# Side-chain chemistry of a minibinder against 50S ribosomal protein L16 arginine hydroxylase

A site built largely from loops asks a binder to cover exposed proline and aromatic rings while satisfying the backbone groups and charged side chains among them. Such a site, on the 50S ribosomal protein L16 arginine hydroxylase of Pseudomonadota, was the target of a 71-residue minibinder that met it mainly through two helices. All structures and binding effects described here were computed and would need confirmation by experiment.

Target sequence: MGNQVLGSLGIKTFLQHYWQKKAHLFQQTVPDFLGFLTAKEIKQLATQKDVQSRLVIRQGKNYTLNHGPFRPIDLKGLGNKNWTLLIQSLNHWLPEADSLLQDFRFIPYARLDDIMVSYATPGGGVGPHYDHYDVFLLQGYGVRRWQIANTEDLAIRPNQSLKLLQRFKAQQTWDLEAGDMLYLPPKWAHHGIAQTECFTYSIGFRAPTYQEWVNAMLDYLRDEFQIEGNYTDPNLKEQRHPAKLPDELIDQVYAITQKIKWGKKDIANMVGRYLSEPKPHVFFDPEFEPVSLLQFSQHWAKYGLRLDAKTQILFHQAHFFINGEKLTPPINCFPLLTKLADHKILSPMEKSKQPKELTLLLHEWYTQGWLHLG

Starting binder sequence: GKLELFELVWNRNTKQFEKFAADLYRQYLKDAKAGKGLALEIYLEELERQYALFADKQERLYEKFMAAVRK

Co-folded model of the target and the binder:
């Protein structure tokens, strides 16, 4: 599965020598790959309210950015060069893109982000930049020139809608053709320039900042710790300076806050909730007229079940985390929930073998739009 | 039943938007303090875009719920 996209290099070698370490060009490791979309289809996606799209127009060294959704008329007048249309999270909308994202599951799902597709005309691109995360750049139809540099000078132009490098000098340059793929670790500067009309599929990864982790932990502590009581000061003495904070007040507050204790279990719970939270732009469509539990069970037996493409589910030890919510299911549910988490589907299973507690849970997920009948 | 599901999803979507809005404002304050000249414009554009999406989703949710209870 994952070995196919990395070709003869193999997963072990890639992880040992390249992941987070250095760039690598995979030539023709995804043969016959042209992509999933025509120019007409990507333009149609860019008009839809639920789809995150962007349009980047290049004029010399300057780039302008507009966010979708776009009206068809906005796309019709663009001409045949120097622009790029991007669809974020393509895997939410096309099963083929979701399948492609899953080919990278030799990296934990907790680190996978999404597939972004770009459609560019000759001269199009988003300018020289860098990211704080890893990326694979899979070339579909057409030709894109990629220039890269591993440099300490990553200064960003001020006052730009796009994050663009002030200075960029290529250290390596390739023309990528359909089926070629380029891996870039964090902070490697890169500049992609369409040589023809072309599509590029970017497999992106999550790299939360330390501050994001701290913020998530503070939210976790707020939600999980309850301390009773009110401030008291029965031994208060006469004050000379009414605006002075008493040391005794500070001492009492310090003692109370020292009662908040956490360990690695709390960290695992916080991480599981945080990394499974839906992205801000992800909304689910609940089923107000669900099939009965019996009908649900019968459908599972015949056709299986599948997660919604936007559902994120992770697990650690006895705990599962789905769309930001933690649960601790009965142990007899673990084999099937682990399969669902890893593969995003459950195969058909006879009603007599379906654990009752699991069937109830999955029916709840189905009513919330997190899981679908197969 | 249907009312409980509606309230759950409605409140979940609302909480999601509120978290986004708060995080976006915090980023604006950081960018403004760093002297980024487009900080306010970027903040307002992002807020408007996300609010439009959120409002559309809540309206569709309400309409779907009402259609189901009127049957």
């Amino acid at each position: 599965m994952g070995n196919q996209v990395l070709g003869s290099l193999g997963i072990k070698t890639f992880l040992q020598h390249y992941w987070q370490k250095k760039a690598h060009l995979f030539q023709q490791t995804v043969p016959d790959f042209l992509g999933f979309l025509t120019a007409k289809e990507i333009k149609q996606l860019a008009t839809q309210k639920d789809v995150q799209s962007r349009l980047v127009i290049r004029q010399g060294k300057n780039y302008t950015l507009n966010h979708g959704p776009f009206r068809p008329i906005d796309l019709k007048g663009l001409g045949n060069k120097n622009w790029t249309l991007l669809i974020q999270s393509l895997n939410h909308w096309l099963p083929e893109a979701d399948s492609l994202l899953q080919d990278f599951r030799f990296i934990p799902y907790a680190r996978l982000d999404d597939i972004m597709v770009s459609y560019a005309t000759p001269g199009g691109g988003v300018g020289p930049h860098y990211d704080h995360y890893d990326v694979f750049l899979l070339q579909g139809y057409g030709v894109r020139r990629w220039q890269i540099a591993n440099t300490e000078d990553l200064a960003i132009r001020p006052n730009q809608s796009l994050k663009l490098l002030q200075r960029f000098k290529a250290q390596q340059t390739w023309d990528l053709e359909a089926g070629d793929m380029l891996y870039l670790p964090p902070k490697w500067a890169h500049h992609g320039i369409a040589q023809t009309e072309c599509f590029t599929y970017s497999i992106g990864f999550r790299a939360p900042t330390y501050q994001e982790w701290v913020n998530a932990m503070l939210d976790y502590l707020r939600d999980e710790f309850q301390i009773e009581g009110n401030y008291t000061d029965p031994n208060l003495k006469e004050q000379r300076h009414p605006a002075k904070l008493p040391d005794e007040l500070i001492d009492q507050v310090y003692a109370i806050t020292q009662k908040i204790k956490w360990g690695k279990k709390d960290i695992a719970n916080m991480v599981g909730r945080y990394l499974s939270e839906p992205k801000p732009h992800v909304f689910f469509d609940p089923e107000f007229e669900p099939v009965s539990l019996l009908q649900f069970s019968q459908h599972w037996a015949k056709y299986g079940l599948r997660l919604d493409a936007k559902t994120q589910i992770l697990f650690h030890q006895a705990h599962f985390f789905i769309n930001g919510e933690k649960l601790t299911p009965p142990i007899n549910c673990f084999p099937l929930l682990t399969k669902l988490a890893d593969h995003k589907i459950l195969s058909p299973m006879e009603k007599s073998k379906q654990p009752k507690e699991l069937t109830l849970l999955l029916h709840e997920w189905y009513t919330q739009g997190w899981l679908h009948l197969g | 039943g249907k009312l409980e599901l509606f309230e759950l999803v409605w409140n979940r979507n609302t909480k999601q938007f509120e978290k986004f809005a708060a995080d976006l404002y915090r980023q604006y304050l950081k960018d403004a303090k760093a002297g980024k000249g487009l900080a306010l414009e970027i903040y307002l554009e992002e807020l408007e875009r996300q609010y439009a999406l959120f409002a559309d989703k809540q309206e569709r949710l309400y309409e779907k719920f009402m259609a189901a209870v009127r049957k």

## 1. Variant K71N

The model output for K71N was impaired binding relative to the starting design. Lys71, the binder's last residue, had lain against target Glu289 in a salt bridge, whereas neutral asparagine found no lasting partner. Elsewhere, binder Gly37 lost its backbone hydrogen bond to target Asn159, and binder Lys19 paired with target Asp219. Either loss may have contributed, and the starting design remained the running best.

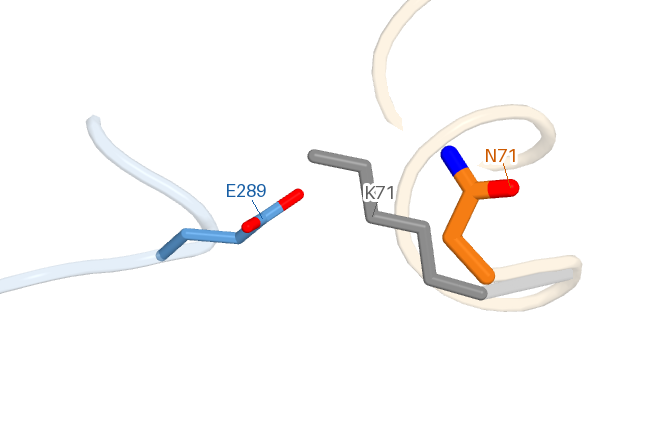
K71N beside target Glu289, with the old side chain in gray, the new one in orange and the target in blue. Throughout, dashed lines are the polar contacts of just the one model drawn; some don't hold up in repeat predictions, and the text doesn't count them.

## 2. Variant E45D

Carrying E45D, the binder was predicted to attach more firmly. Neither acid at this position in helix 2 engaged the target steadily, so the benefit was presumably indirect. With the shorter side chain, binder Lys19 formed a salt bridge with target Glu277, and binder Gln50 settled against target Pro280. The mutation was carried forward.

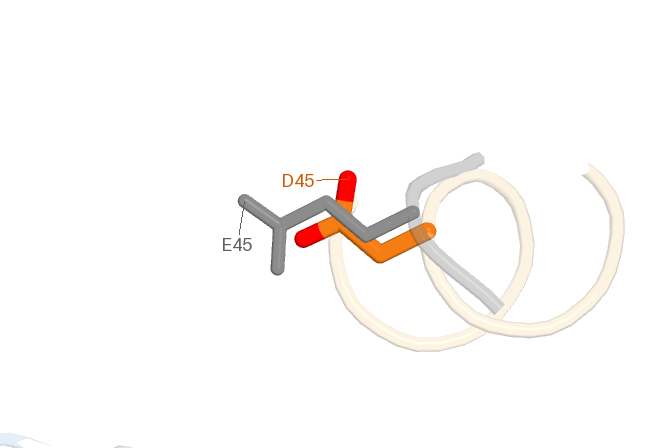
E45D, with no target residue near enough to be drawn.

## 3. Variant K19S

K19S appeared in the model to impair binding severely. Serine, short and uncharged, could not maintain the salt bridge from helix 1 to target Glu277, and the bridge between binder Arg60 and target Asp50 also disappeared. Poorer charge pairing was a plausible cause, and Lys19 was retained.

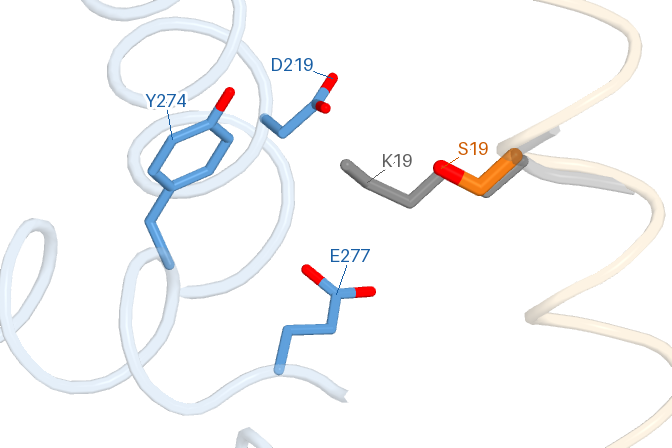
K19S with target Asp219, Tyr274 and Glu277.

## 4. Variant F20I

Against the running best, F20I was predicted to give a poorer binder. Isoleucine in helix 1 still touched target Pro280, but binder Leu8, Val9 and Asn13 lost contact with target Gln368, Pro286 and Phe283, respectively. New polar contacts from binder Lys15 and Gln16 did not compensate. A flat ring against proline may have seated the helix better than a branched chain, and Phe20 stayed.

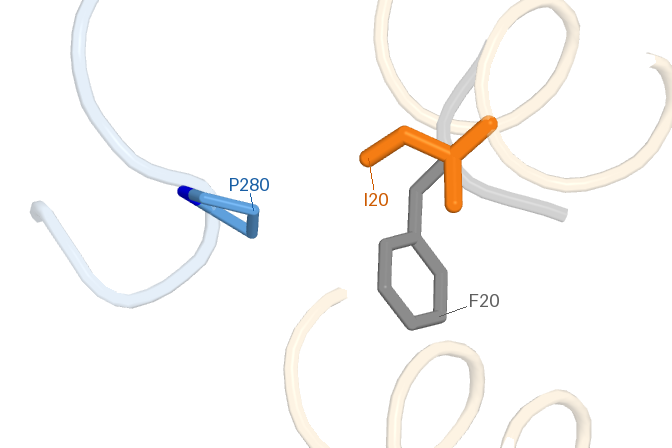
F20I beside target Pro280.

## 5. Variant K57V

With K57V in place, predicted binding rose. Valine in helix 2 gave up the lysine's salt bridge to target Asp50 but remained against target Phe283, whose ring may have preferred a wholly nonpolar neighbour. Binder Lys64 gained a bridge to target Asp285, and binder Leu5 a contact with target Gln368.

Meanwhile, binder Phe54 drew away from target Phe283, and binder Lys19 lost its bridge to target Glu277, suggesting that this bridge alone did not explain the cost of K19S. K57V joined E45D in the running best.

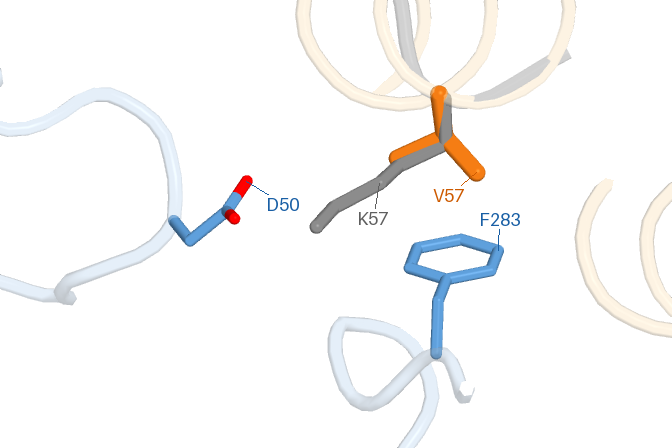
K57V with target Asp50 and Phe283.

## 6. Variant N13R

As a variant of the running best, N13R was computed to be a weaker binder. Arginine in helix 1 preserved the contact with target Phe283 and added a hydrogen bond to the backbone of target Phe284, while binder Ala68 parted from target Glu289. Accommodating a large, charged group may have cost more than the bond returned, and Asn13 was kept.

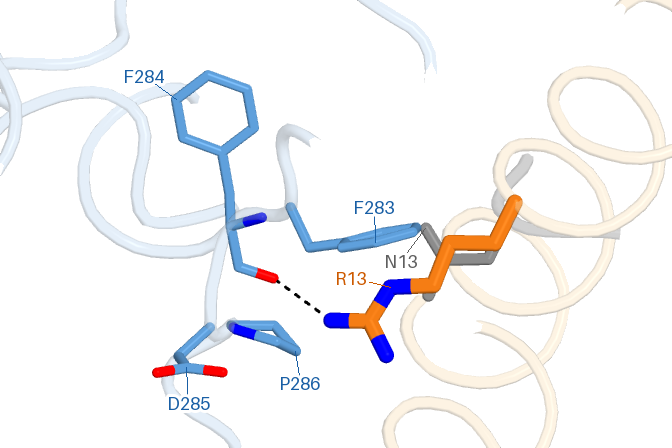
N13R with target Phe283, Phe284, Asp285 and Pro286.

## 7. Variant A22R

For A22R, the model indicated essentially unaltered binding. Alanine in helix 1 had made no stable contact, whereas arginine formed a salt bridge with target Asp219, and binder Lys19 regained target Glu277. The new charge also lay near target Arg222, so repulsion may have offset the attraction. The mutation was not adopted.

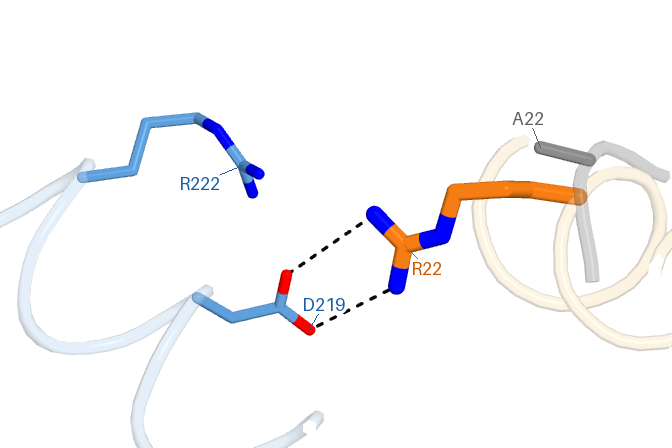
A22R with target Asp219 and Arg222.

## 8. Variant F6H

Carrying F6H, the binder was expected to attach less firmly. Both rings rested on target Phe288 from helix 1, so the contacts alone did not explain the decline. Histidine, being smaller and more polar, was probably a poorer cover for that hydrophobic ring. Phe6 was retained.

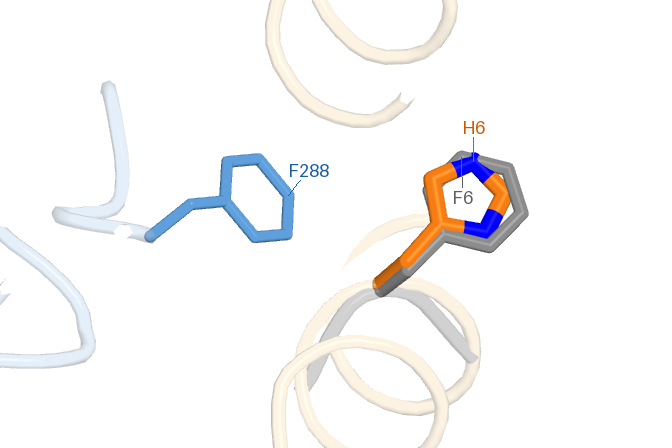
F6H beside target Phe288.

## 9. Variant F65D

F65D appeared to weaken modelled binding. Aspartate in helix 2 still adjoined target Phe288, but a carboxylate beside a nonpolar ring probably lost hydration without gaining a partner. Binder Lys2 also left that ring, and binder Gly37 lost its backbone hydrogen bond to target Asn159. The running best kept Phe65.

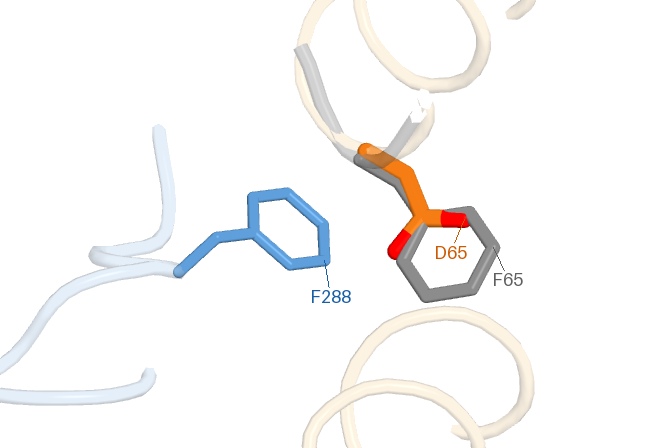
F65D beside target Phe288.

## 10. Variant Q16R

Q16R was predicted to leave binding about where the running best had it. From helix 1, glutamine had rested on target Pro280 and hydrogen-bonded to the backbone of target Lys279, Pro280 and Val282. Arginine bonded to the backbone of target Pro278, Lys279 and Val282 and paired with target Glu277. One polar network apparently substituted for the other, and Gln16 stayed.

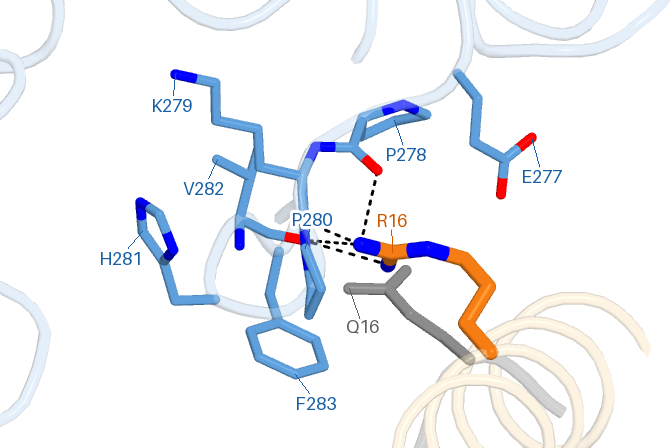
Q16R along the target loop from Glu277 to Phe283.

## 11. Variant K71G

With K71G in place, computed binding stayed roughly level. Glycine at the binder's terminus lost both the packing and the salt bridge with target Glu289. That pairing therefore seemed dispensable, at least in this background, and its loss was an insufficient explanation for K71N. The running best was unchanged.

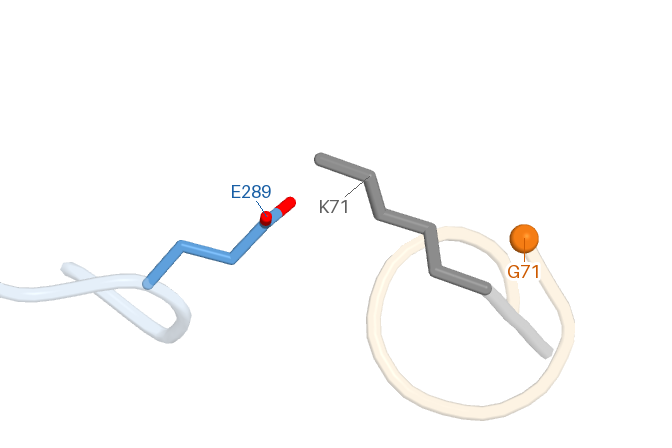
K71G beside target Glu289.

## 12. Variant R12Y

As a variant of the running best, R12Y was predicted to be a far weaker binder. Arginine in helix 1 had combined a salt bridge to target Glu325, a hydrogen bond to target Gln368 and contact with target Trp370. Tyrosine kept only the last, although it also touched target Pro278 and bonded to the backbone of target Asn323.

Binder Gln16, one turn away, lost its bonds to the target backbone, and a renewed bridge from binder Lys19 to target Glu277 did not compensate. Arg12, which was retained, thus seemed to support the neighbouring polar network as well as its own.

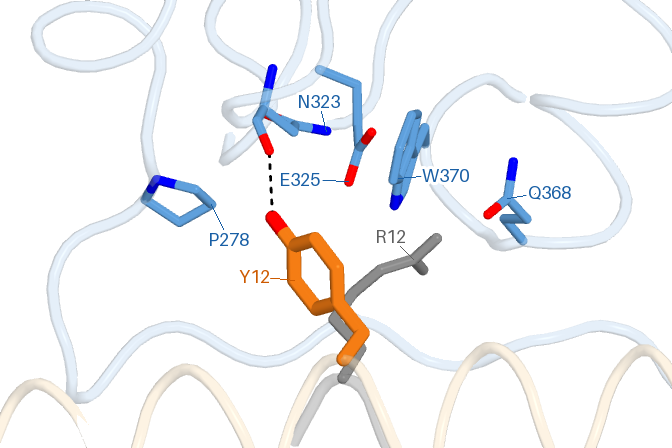
R12Y with target Pro278, Asn323, Glu325, Gln368 and Trp370.

## 13. Variant F54M

The model output for F54M was largely unaltered binding. Phenylalanine in helix 2 had only grazed target Phe283, and flexible methionine made fuller contact with it. Either hydrophobic side chain seemed adequate, and the mutation was not carried forward.

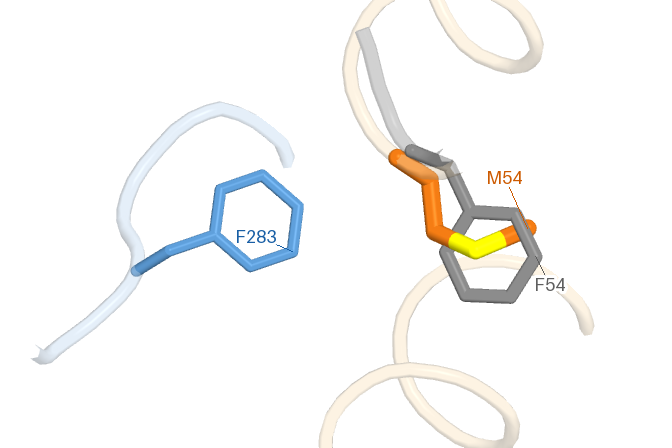
F54M beside target Phe283.

## 14. Variant R49P

Carrying R49P, the binder was predicted to attach with about equal firmness. Arginine in helix 2 had lain against target His67, whereas proline merely brushed that residue and target Gly68. Proline usually strains a helix, but new contacts of binder Leu53 with target Asp50 and of binder Phe54 with target Phe283 may have balanced any cost. Arg49 stayed.

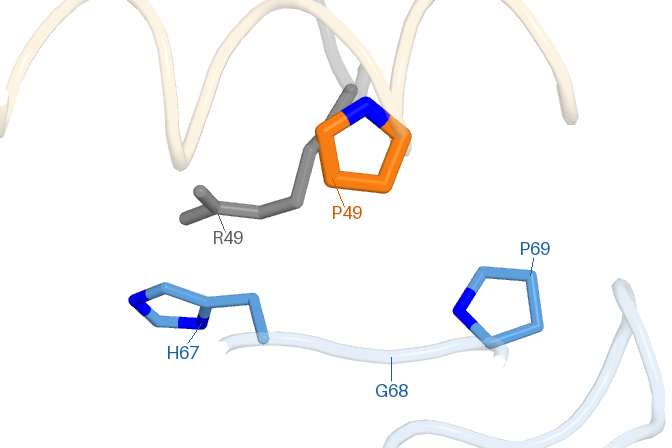
R49P with target His67, Gly68 and Pro69.

## 15. Variant L44E

L44E appeared to improve modelled binding. Neither leucine nor glutamate at this position in helix 2 held a contact with the target, so the interface offered no explanation. An effect on the binder's own conformation or surface charge was possible. The mutation was kept.

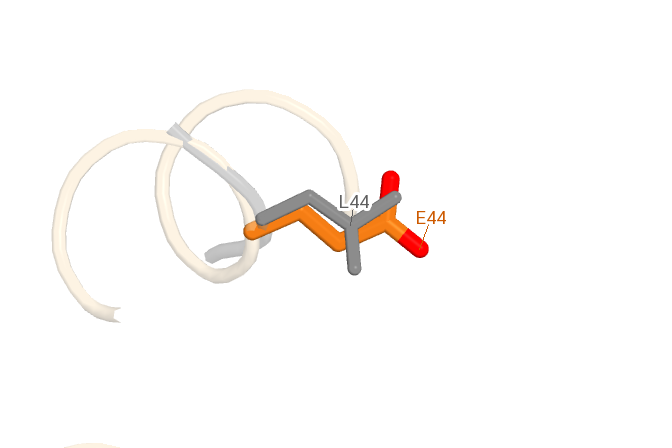
L44E, with no target residue near enough to be drawn.

## The resulting design and the demands of the site

The best design overall carried L44E+E45D+K57V. It was predicted to bind far better than the starting design, and its interface was modelled with confidence.

Final binder sequence: GKLELFELVWNRNTKQFEKFAADLYRQYLKDAKAGKGLALEIYEDELERQYALFADVQERLYEKFMAAVRK

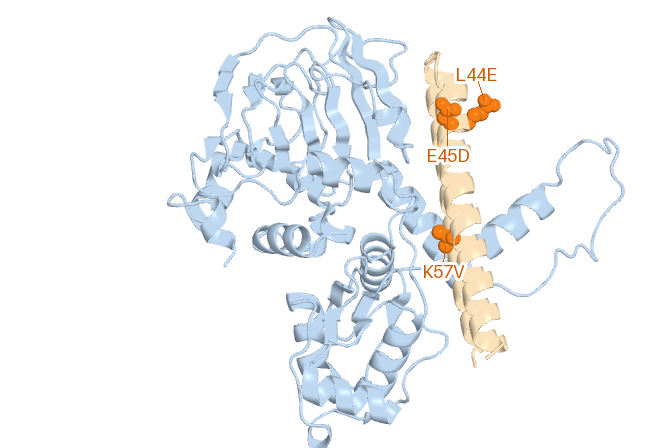
The final complex, with the target in pale blue, the binder in pale orange and the side chains of L44E+E45D+K57V as orange spheres.

The predictions favored a binder that covered the rings of the target loop from Pro280 to Phe288 with mostly nonpolar surface. Binder Phe20 met target Pro280, binder Leu53 and Val57 met target Phe283, and binder Leu5, Val9 and Leu61 met target Pro286. Binder Phe6 and Phe65 lay against target Phe288. Phenylalanine outperformed the alternative tried at each of positions 6, 20 and 65, and valine outperformed lysine at 57.

Among the binder's polar positions, the predictions favored arginine at 12 facing target Glu325, a long hydrogen-bond donor at 16 facing the loop backbone, and lysine at 19 near the target's acidic residues. Away from direct contact, they preferred glutamate at 44 and aspartate at 45. They disfavored polar replacements for the aromatics around target Phe288, a bulky cation at binder position 13 and, most strongly, the uncharged substitutes tried at 12 and 19. An added salt bridge or hydrogen bond was not by itself enough to improve predicted binding.